A binder for a small, water-exposed domain must offer the surface something better than the water it displaces. Nonpolar side chains need closely fitting cover, while any charge or backbone amide buried alongside them needs a new polar partner. Here that problem is posed by an AMP-activated protein kinase glycogen-binding domain-containing protein from the PVC group of bacteria, and the sequence used may be just one domain of it.

Target: MGTQSSGKRIKFQLQAEPGCEVFVAGSFNGWNPKKNRLKFAAGVYATTLVVTPGRHEYKFVVDGVWCVDPSCPEWAPNGLGSLNSVLTVG

Starting nanobody (VHH): EVQLVESGGGLVQPGGSLTLSCAASGFTSSIQITAWYRQAPGKKRELVAFISSLGAIQYMDSVKGRFTISRDNAKNSVYLQMNSLRAEDTAVYYCAAILFRRDEFSWGQGTLVTVSS

Structure prediction before any mutation:
């Protein structure tokens, strides 16, 4: 029943070579780099998560290395010498 | 490895225009994001604009409508067109890039822009 109706299904997708271990981490999962694994199919890594409304920041983790989402239209400096991708769920 | 070389800085009067160029060489196919940062004397380095390998663009609020970032893939170059320049735009401007699987910026050496009467 609609207790999760406050969230939307968001597809996260990253193109990379086969054989990688790919995760997404961000404000929606407590920045946990081992919680949300992307599955490889048809040349891309992808997963769908339910994400609550609001502004979220995230990165991918590819074989233990943090990466931006280059397909994201917005990024923010993270104070650590890199950028976080920004997702706004309306 | 990627190398970034900025050019196009100089002295310009308020209201004037400059075009900055950032030429990239080396492993340019792995660049995911190219950005312009600036640093005024006594201030922290701040993001001005960036463009992704897929064409996404973002500007800081104070330059929206005045600055335009663009990319020429054939020349491995990113440009910053700066119009309606103000004294507060005076800074060293740095080109920077994030590469796939390298979670830190690679930086150019900077080019000075001075906006003064």
């Amino acid at each position: 029943m609609g207790t999760q109706s406050s969230g939307k299904r968001i597809k996260f997708q990253l193109q990379a070579e086969p054989g990688c271990e790919v995760f997404v981490a961000g404000s929606f999962n407590g920045w946990n780099p081992k919680k949300n694994r992307l599955k490889f199919a048809a040349g891309v890594y992808a997963t769908t998560l339910v994400v609550t409304p609001g502004r979220h920041e995230y990165k991918f983790v590819v074989d233990g290395v943090w990466c931006v989402d280059p397909s994201c239209p917005e990024w923010a400096p993270n104070g650590l010498g890199s950028l976080n991708s920004v997702l706004t769920v309306g | 490895e990627v190398q970034l070389v900025e050019s196009g800085g100089g002295l310009v009067q308020p209201g004037g225009s400059l075009t900055l160029s950032c030429a990239a060489s080396g492993f340019t196919s792995s660049i995911q994001i190219t950005a312009w940062y600036r640093q005024a004397p006594g201030k922290k380095r701040e993001l001005v604009a960036f463009i992704s390998s897929l064409g996404a663009i973002q500007y800081m609020d104070s330059v929206k409508g005045r600055f335009t970032i663009s990319r020429d893939n054939a020349k491995n170059s990113v440009y910053l067109q700066m119009n309606s320049l103000r004294a507060e735009d005076t800074a060293v401007y740095y080109c920077a890039a994030i590469l796939f699987r390298r979670d830190e910026f690679s930086w150019g050496q900077g080019t000075l822009v001075t906006v003064s009467s």

Residues are numbered sequentially along each chain, not by an antibody scheme. Every structure and every effect on binding described here is computed, not measured. Each step edits the incumbent, the best design so far, and its edits are carried forward only if the variant replaces that incumbent.

Step 1 makes the edit Phe100→Trp in CDR3, the nanobody's third binding loop. The starting design has no reliable placement on the target, so Phe100 has no assignable contacts. The edit is predicted to be neutral. The larger ring leaves the placement just as uncertain, and the starting design remains the incumbent.

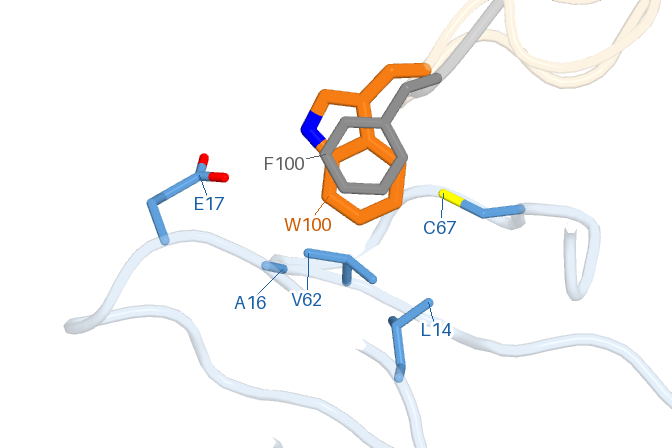
Phe100→Trp, with the old side chain in gray, the new one in orange, and target residues including Ala16, Glu17 and Val62 in blue. Only one of the repeated predictions is pictured each time, with dashes for its possible hydrogen bonds; a bond that most other predictions lack is treated as absent in the text.

Step 2 combines Leu54→Pro and Ala56→Leu in CDR2, where neither original residue has a known partner. Predicted binding is weaker. Proline restricts the backbone and leucine adds bulk, but with the complex still undefined, neither edit can be singled out.

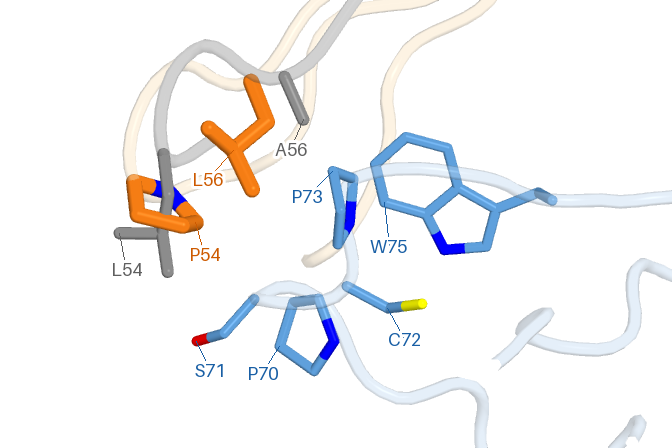
Leu54→Pro and Ala56→Leu beside target Pro70, Ser71, Pro73 and Trp75.

Step 3, Asp103→Arg, reverses a CDR3 charge whose surroundings are likewise unresolved. The edit is expected to reduce affinity. The variant finds no dependable orientation either, so no contact explains the loss.

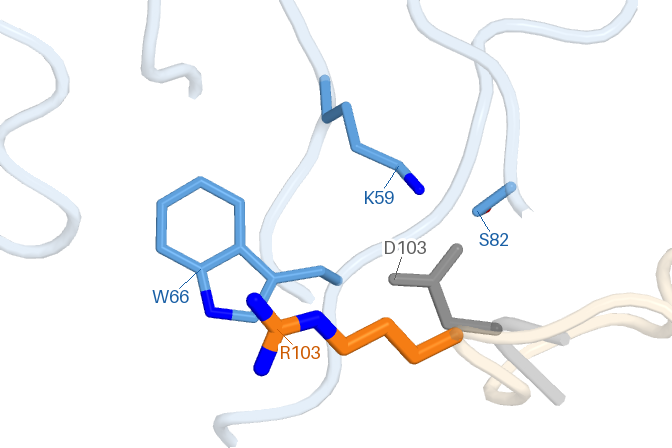
Asp103→Arg with target Lys59, Trp66 and Ser82.

Step 4 applies Phe50→Glu and Leu54→Ser to two CDR2 residues with no established contacts. The variant is inferior by the score. Its placement stays uncertain, although exchanging two nonpolar side chains for polar ones plausibly leaves less surface that is favorable to bury.

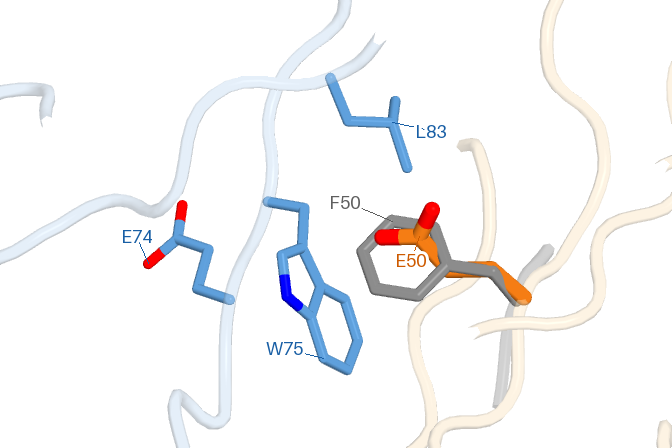
Phe50→Glu with target Glu74, Trp75 and Leu83.

Step 5, Glu104→Arg, reverses another CDR3 charge without a defined partner. This is predicted to strengthen binding, and the variant becomes the incumbent. The nanobody now has a discernible position, with Arg104 brushing the target loop of Leu80, Gly81 and Ser82. Such light contact hardly explains the gain; removing the carboxylate may matter as much as adding arginine.

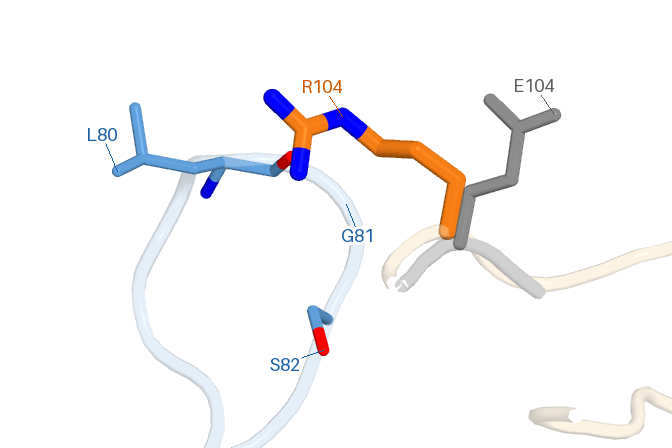
Glu104→Arg beside target Leu80, Gly81 and Ser82.

Step 6 pairs Phe50→Ile with Asp103→Thr. In the incumbent, Phe50 rests against target Trp75, while Asp103 forms a salt bridge with target Lys59, lies against Trp66 and hydrogen-bonds to Ser82. Predicted binding is much stronger, and both edits enter the incumbent.

Ile50 keeps target Trp75 and also reaches Leu83. Thr103 gives up the salt bridge but still lies against target Trp66, hydrogen-bonds to that residue's backbone, and uses its own backbone to bond to Ser82. Elsewhere, binder Gln32, Ile33 and Ile98 lose their packing with target Val68, Leu83 and Ser82, respectively. The smaller isoleucine may let the surfaces seat more comfortably, but this step alone cannot divide the credit.

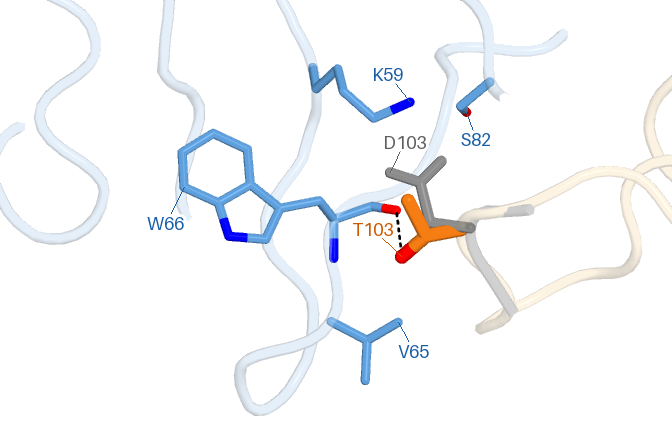
Asp103→Thr with target Lys59, Val65, Trp66 and Ser82.

Step 7 makes Gln32→Ser in CDR1 and Ser53→Gly in CDR2. Gln32 leans on target Pro70, which Ser53 only grazes. The pair is predicted to be strongly deleterious. Ser32 scarcely reaches target Val68 and Pro70, and Gly53 holds no persistent contact. Lost cover over the proline, a more flexible CDR2, or both could be responsible.

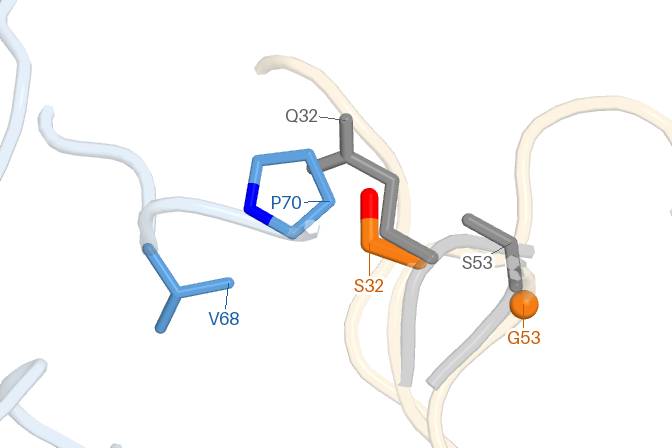
Gln32→Ser and Ser53→Gly near target Val68 and Pro70.

Step 8 introduces Gln32→Leu and Ile33→Leu in CDR1, where Gln32 touches target Pro70 and Ile33 touches target Val68 and Trp75. Predicted binding is essentially unchanged, so the incumbent stays. The leucines retain those contacts, with Leu32 adding target Val68 and Leu33 adding target Leu83. Binder Phe100 also gains target Val62, and Arg104 bonds to the backbone of target Leu80, but Ile50 loses Leu83. The packing seems to be redistributed without fitting any better.

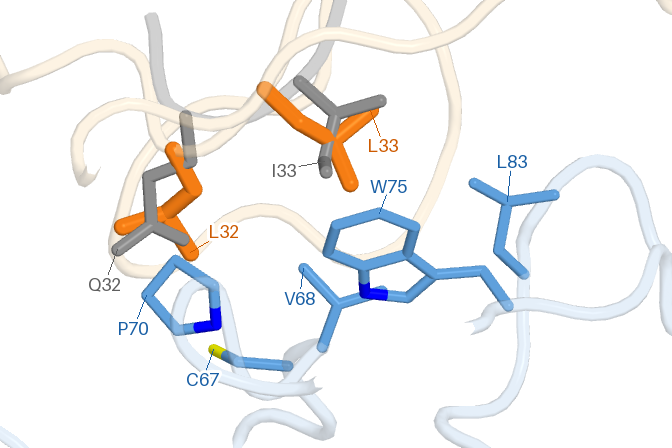
Gln32→Leu and Ile33→Leu with target Val68, Pro70, Trp75 and Leu83.

Step 9, Ile50→Trp, enlarges the residue that sits against target Trp75 and Leu83. The edit is expected to reduce affinity greatly, and the nanobody no longer has a reliable placement. The likely reason is that a rigid indole cannot fit the space that isoleucine occupies.

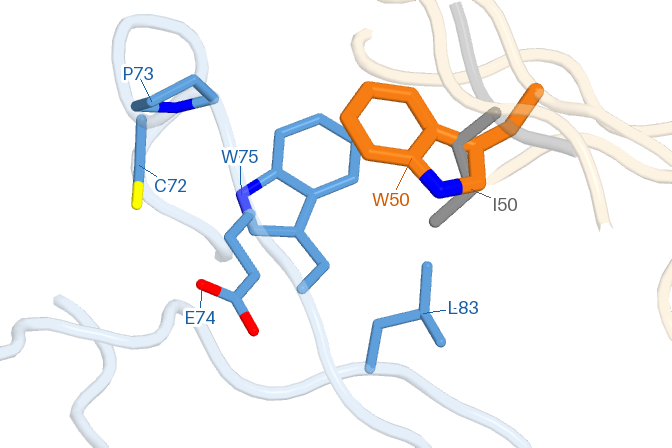
Ile50→Trp with target Glu74, Trp75 and Leu83.

Step 10 is Ser52→Ile in CDR2. The serine hydrogen-bonds to the backbone of target Pro70 and nestles against Trp75. The variant is far inferior by the score and loses its defined orientation. Isoleucine has no hydroxyl and needs more room, so it probably both removes the bond and crowds the target's tryptophan.

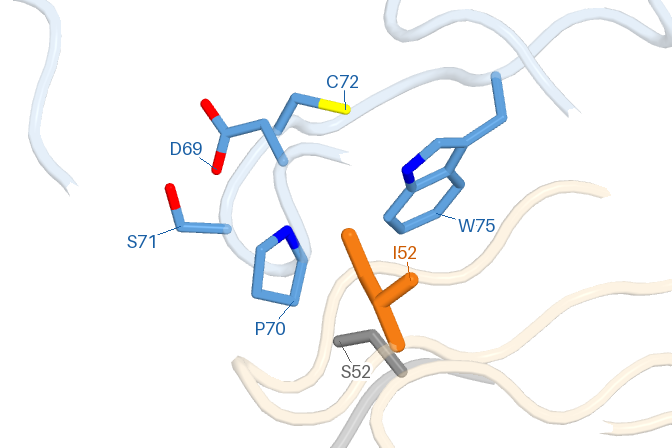
Ser52→Ile, with the variant laid onto the incumbent's pose, near target Pro70, Ser71 and Trp75.

Step 11, Phe100→His, alters the ring that contacts target Ala16. The edit is predicted to be neutral and is not kept. His100 makes only glancing contact with target Glu17, suggesting that the phenylalanine's packing contributes little.

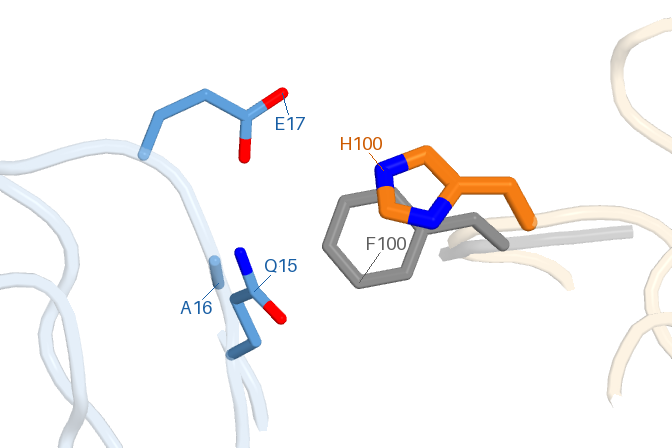
Phe100→His beside target Gln15, Ala16 and Glu17.

Step 12 makes Ala56→Ile in CDR2, where the alanine touches target Trp75. The edit is expected to enhance affinity and joins the incumbent. Ile56 spreads across target Ser71, Cys72 and Pro73 as well as Trp75, and binder Arg104 gains a hydrogen bond to the backbone of target Leu80. The branched side chain probably covers surface that a methyl group leaves open. Leucine at this position in step 2 is no fair comparison, since it comes with Pro54 in a design lacking a settled placement.

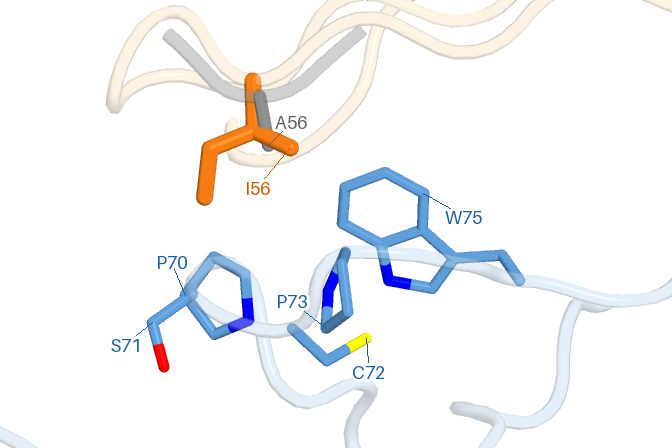
Ala56→Ile with target Ser71, Cys72, Pro73 and Trp75.

Step 13, Thr103→Leu, replaces the residue that lies against target Trp66 and hydrogen-bonds both to its backbone and to Ser82. Predicted binding is much weaker. Leu103 retains only the bond from its own backbone to target Ser82, and binder Ile50 loses target Leu83. The cost probably comes from giving up both interactions with Trp66 and gaining nothing in exchange.

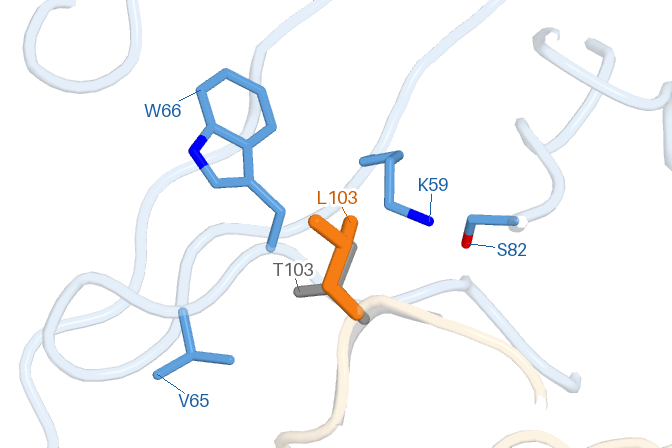
Thr103→Leu with target Lys59, Trp66 and Ser82.

Step 14 puts Gln32→Tyr at the CDR1 contact with target Pro70. It is predicted to weaken binding. Yet Tyr32 touches target Leu14, Val68 and Pro70, while binder Ser52 and Phe100 gain packing with target Pro70 and Val62, respectively. These contacts do not explain the result, a reminder that touching more residues need not mean a better fit.

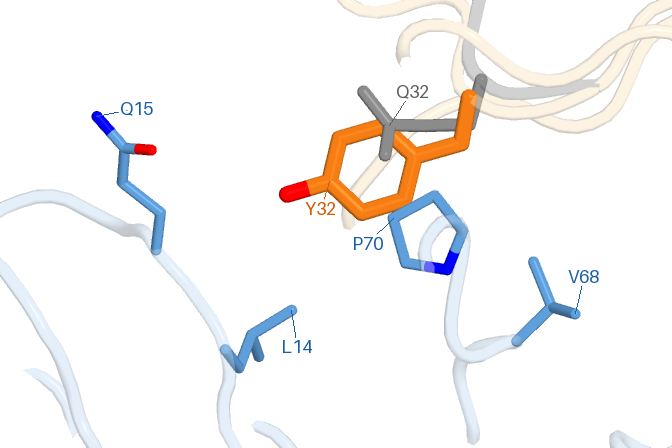
Gln32→Tyr near target Leu14, Val68 and Pro70.

Step 15 combines Leu54→Ser with Thr103→Asn. Leu54 rests on target Ser71, and Thr103 engages target Trp66 and Ser82. Together the edits are predicted to be highly deleterious. Ser54 bonds to the backbone of target Pro70. Asn103 keeps the Trp66 packing and the Ser82 bond, but hydrogen-bonds to target Lys59 in place of the Trp66 backbone. Binder Ile50 and Ile56 lose target Leu83 and Cys72, respectively, and Arg104 loses its bond to target Leu80. The new polar contacts apparently fail to offset this wider loosening, which either edit could cause.

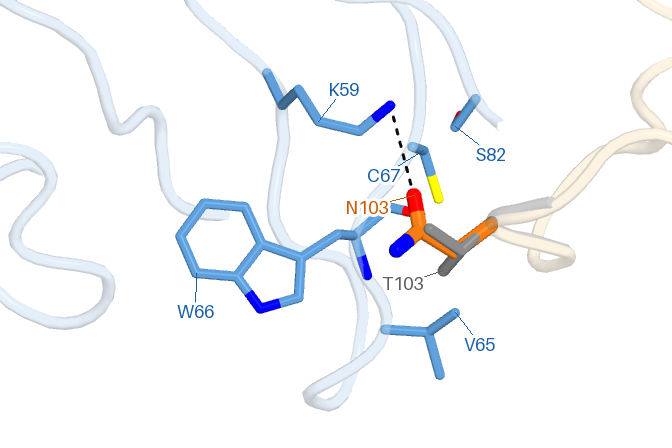
Thr103→Asn with target Lys59, Trp66, Cys67 and Ser82.

Step 16 makes Arg104→Trp and Phe105→Gln in CDR3. Arg104 bonds to the backbone of target Leu80 and lies over Gly81. Phe105 forms a backbone-to-backbone hydrogen bond with target Gly81 and covers Ser82 and Leu83. The variant is far inferior by the score. Trp104 lies against target Gly81 and Ser82, but Gln105 makes no lasting contact. Losing the phenyl ring plausibly releases this stretch of backbone, although the two edits are not separated.

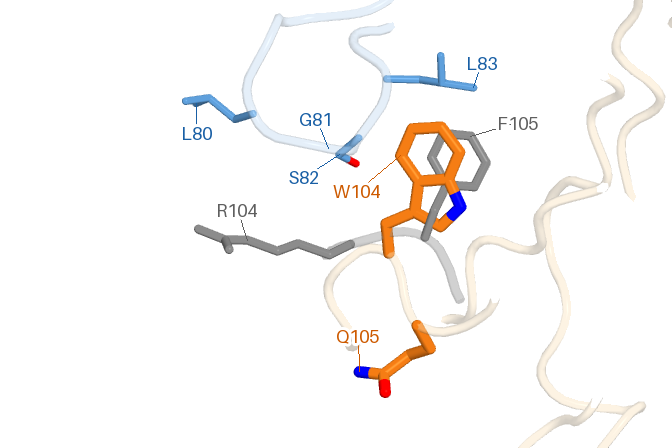
Arg104→Trp and Phe105→Gln beside target Leu80, Gly81, Ser82 and Leu83.

Step 17, Thr103→Asp, restores the original residue where threonine engages target Trp66 and Ser82. The edit is predicted to be neutral, and threonine stays. Asp103 recovers the salt bridge to target Lys59, packs against Trp66 and bonds to Ser82. Binder Ser52 and Leu54 gain packing with target Pro70, and Ile98 with target Ser82, while Ile50 loses target Leu83. Because aspartate and threonine appear interchangeable here, Phe50→Ile is the likelier source of the gain in step 6, though its Leu83 contact seems dispensable.

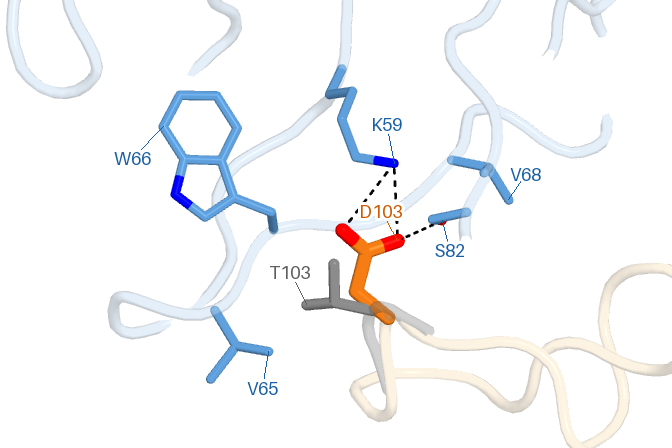
Thr103→Asp with target Lys59, Trp66, Val68 and Ser82.

Step 18 pairs Thr103→Phe with Arg104→Asn, changing the residues that meet target Trp66 and Ser82, and target Leu80 and Gly81, respectively. Predicted binding is about the same, and the incumbent stands. Phe103 lacks the bond to the Trp66 backbone but packs across target Lys59, Trp66, Leu80 and Ser82, keeping its backbone bond to Ser82. Asn104 preserves the Leu80 bond, and binder Ser52 gains packing with target Pro70. Broad aromatic contact may substitute for a hydrogen bond in a way that leucine cannot, although opposing effects of the two edits remain possible.

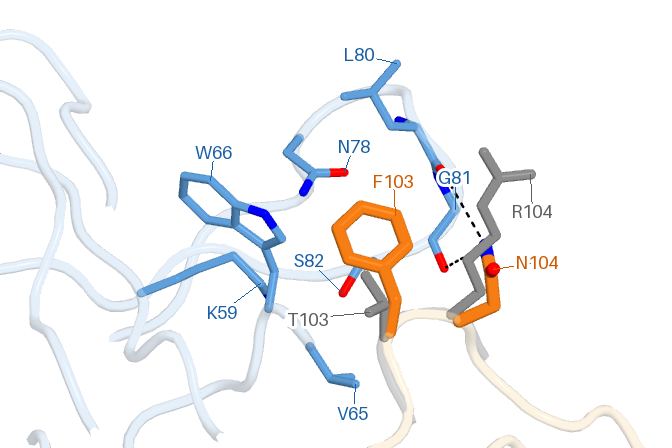
Thr103→Phe and Arg104→Asn with target Lys59, Trp66, Leu80 and Ser82.

The best design overall is the incumbent from step 12, carrying Phe50→Ile, Ala56→Ile, Asp103→Thr and Glu104→Arg. Its predicted binding is far stronger than that of the starting design, and its interface is modelled with confidence.

Final design: EVQLVESGGGLVQPGGSLTLSCAASGFTSSIQITAWYRQAPGKKRELVAIISSLGIIQYMDSVKGRFTISRDNAKNSVYLQMNSLRAEDTAVYYCAAILFRRTRFSWGQGTLVTVSS

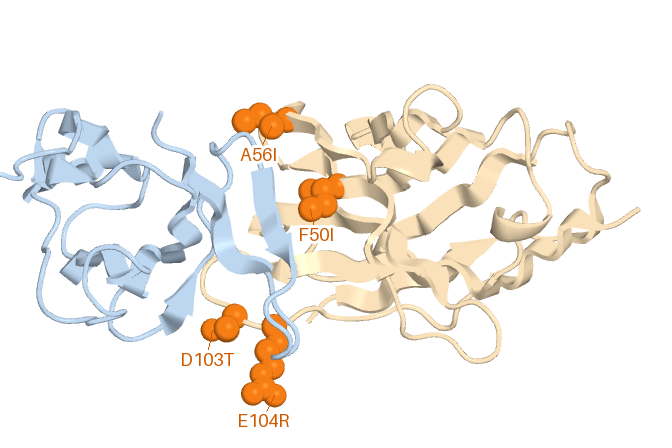
The whole final complex, with the target in pale blue, the binder in pale orange, and side chains that differ from the start as orange spheres.

The predictions favor a binder that surrounds target Trp75 with aliphatic side chains of moderate size, here Ile33, Ile50 and Ile56, the last extending over target Ser71 to Pro73. Beside them, they favor a small hydrogen-bonding residue at binder position 52 to meet the backbone of target Pro70, with Gln32 covering that proline. Binder Gln58 bonds to the Trp75 backbone, framework Leu47 touches target Pro77, and Arg101 forms salt bridges with target Glu17 and Asp63, although no step tests these contacts.

In CDR3, the predictions favor a residue at 103 that packs against target Trp66 and adds a further grip, such as threonine's hydrogen bond or aspartate's salt bridge; phenylalanine is also tolerated alongside Asn104. They prefer arginine to glutamate at 104 and support keeping Phe105 against target Gly81 to Leu83, whereas position 100 accepts different rings. They disfavor tryptophan at 50, isoleucine at 52, tyrosine at 32 and leucine at 103, as well as the paired edits that strip packing from positions 32, 54 or 105. Added bulk is favored only where it fits and leaves the neighboring polar groups satisfied.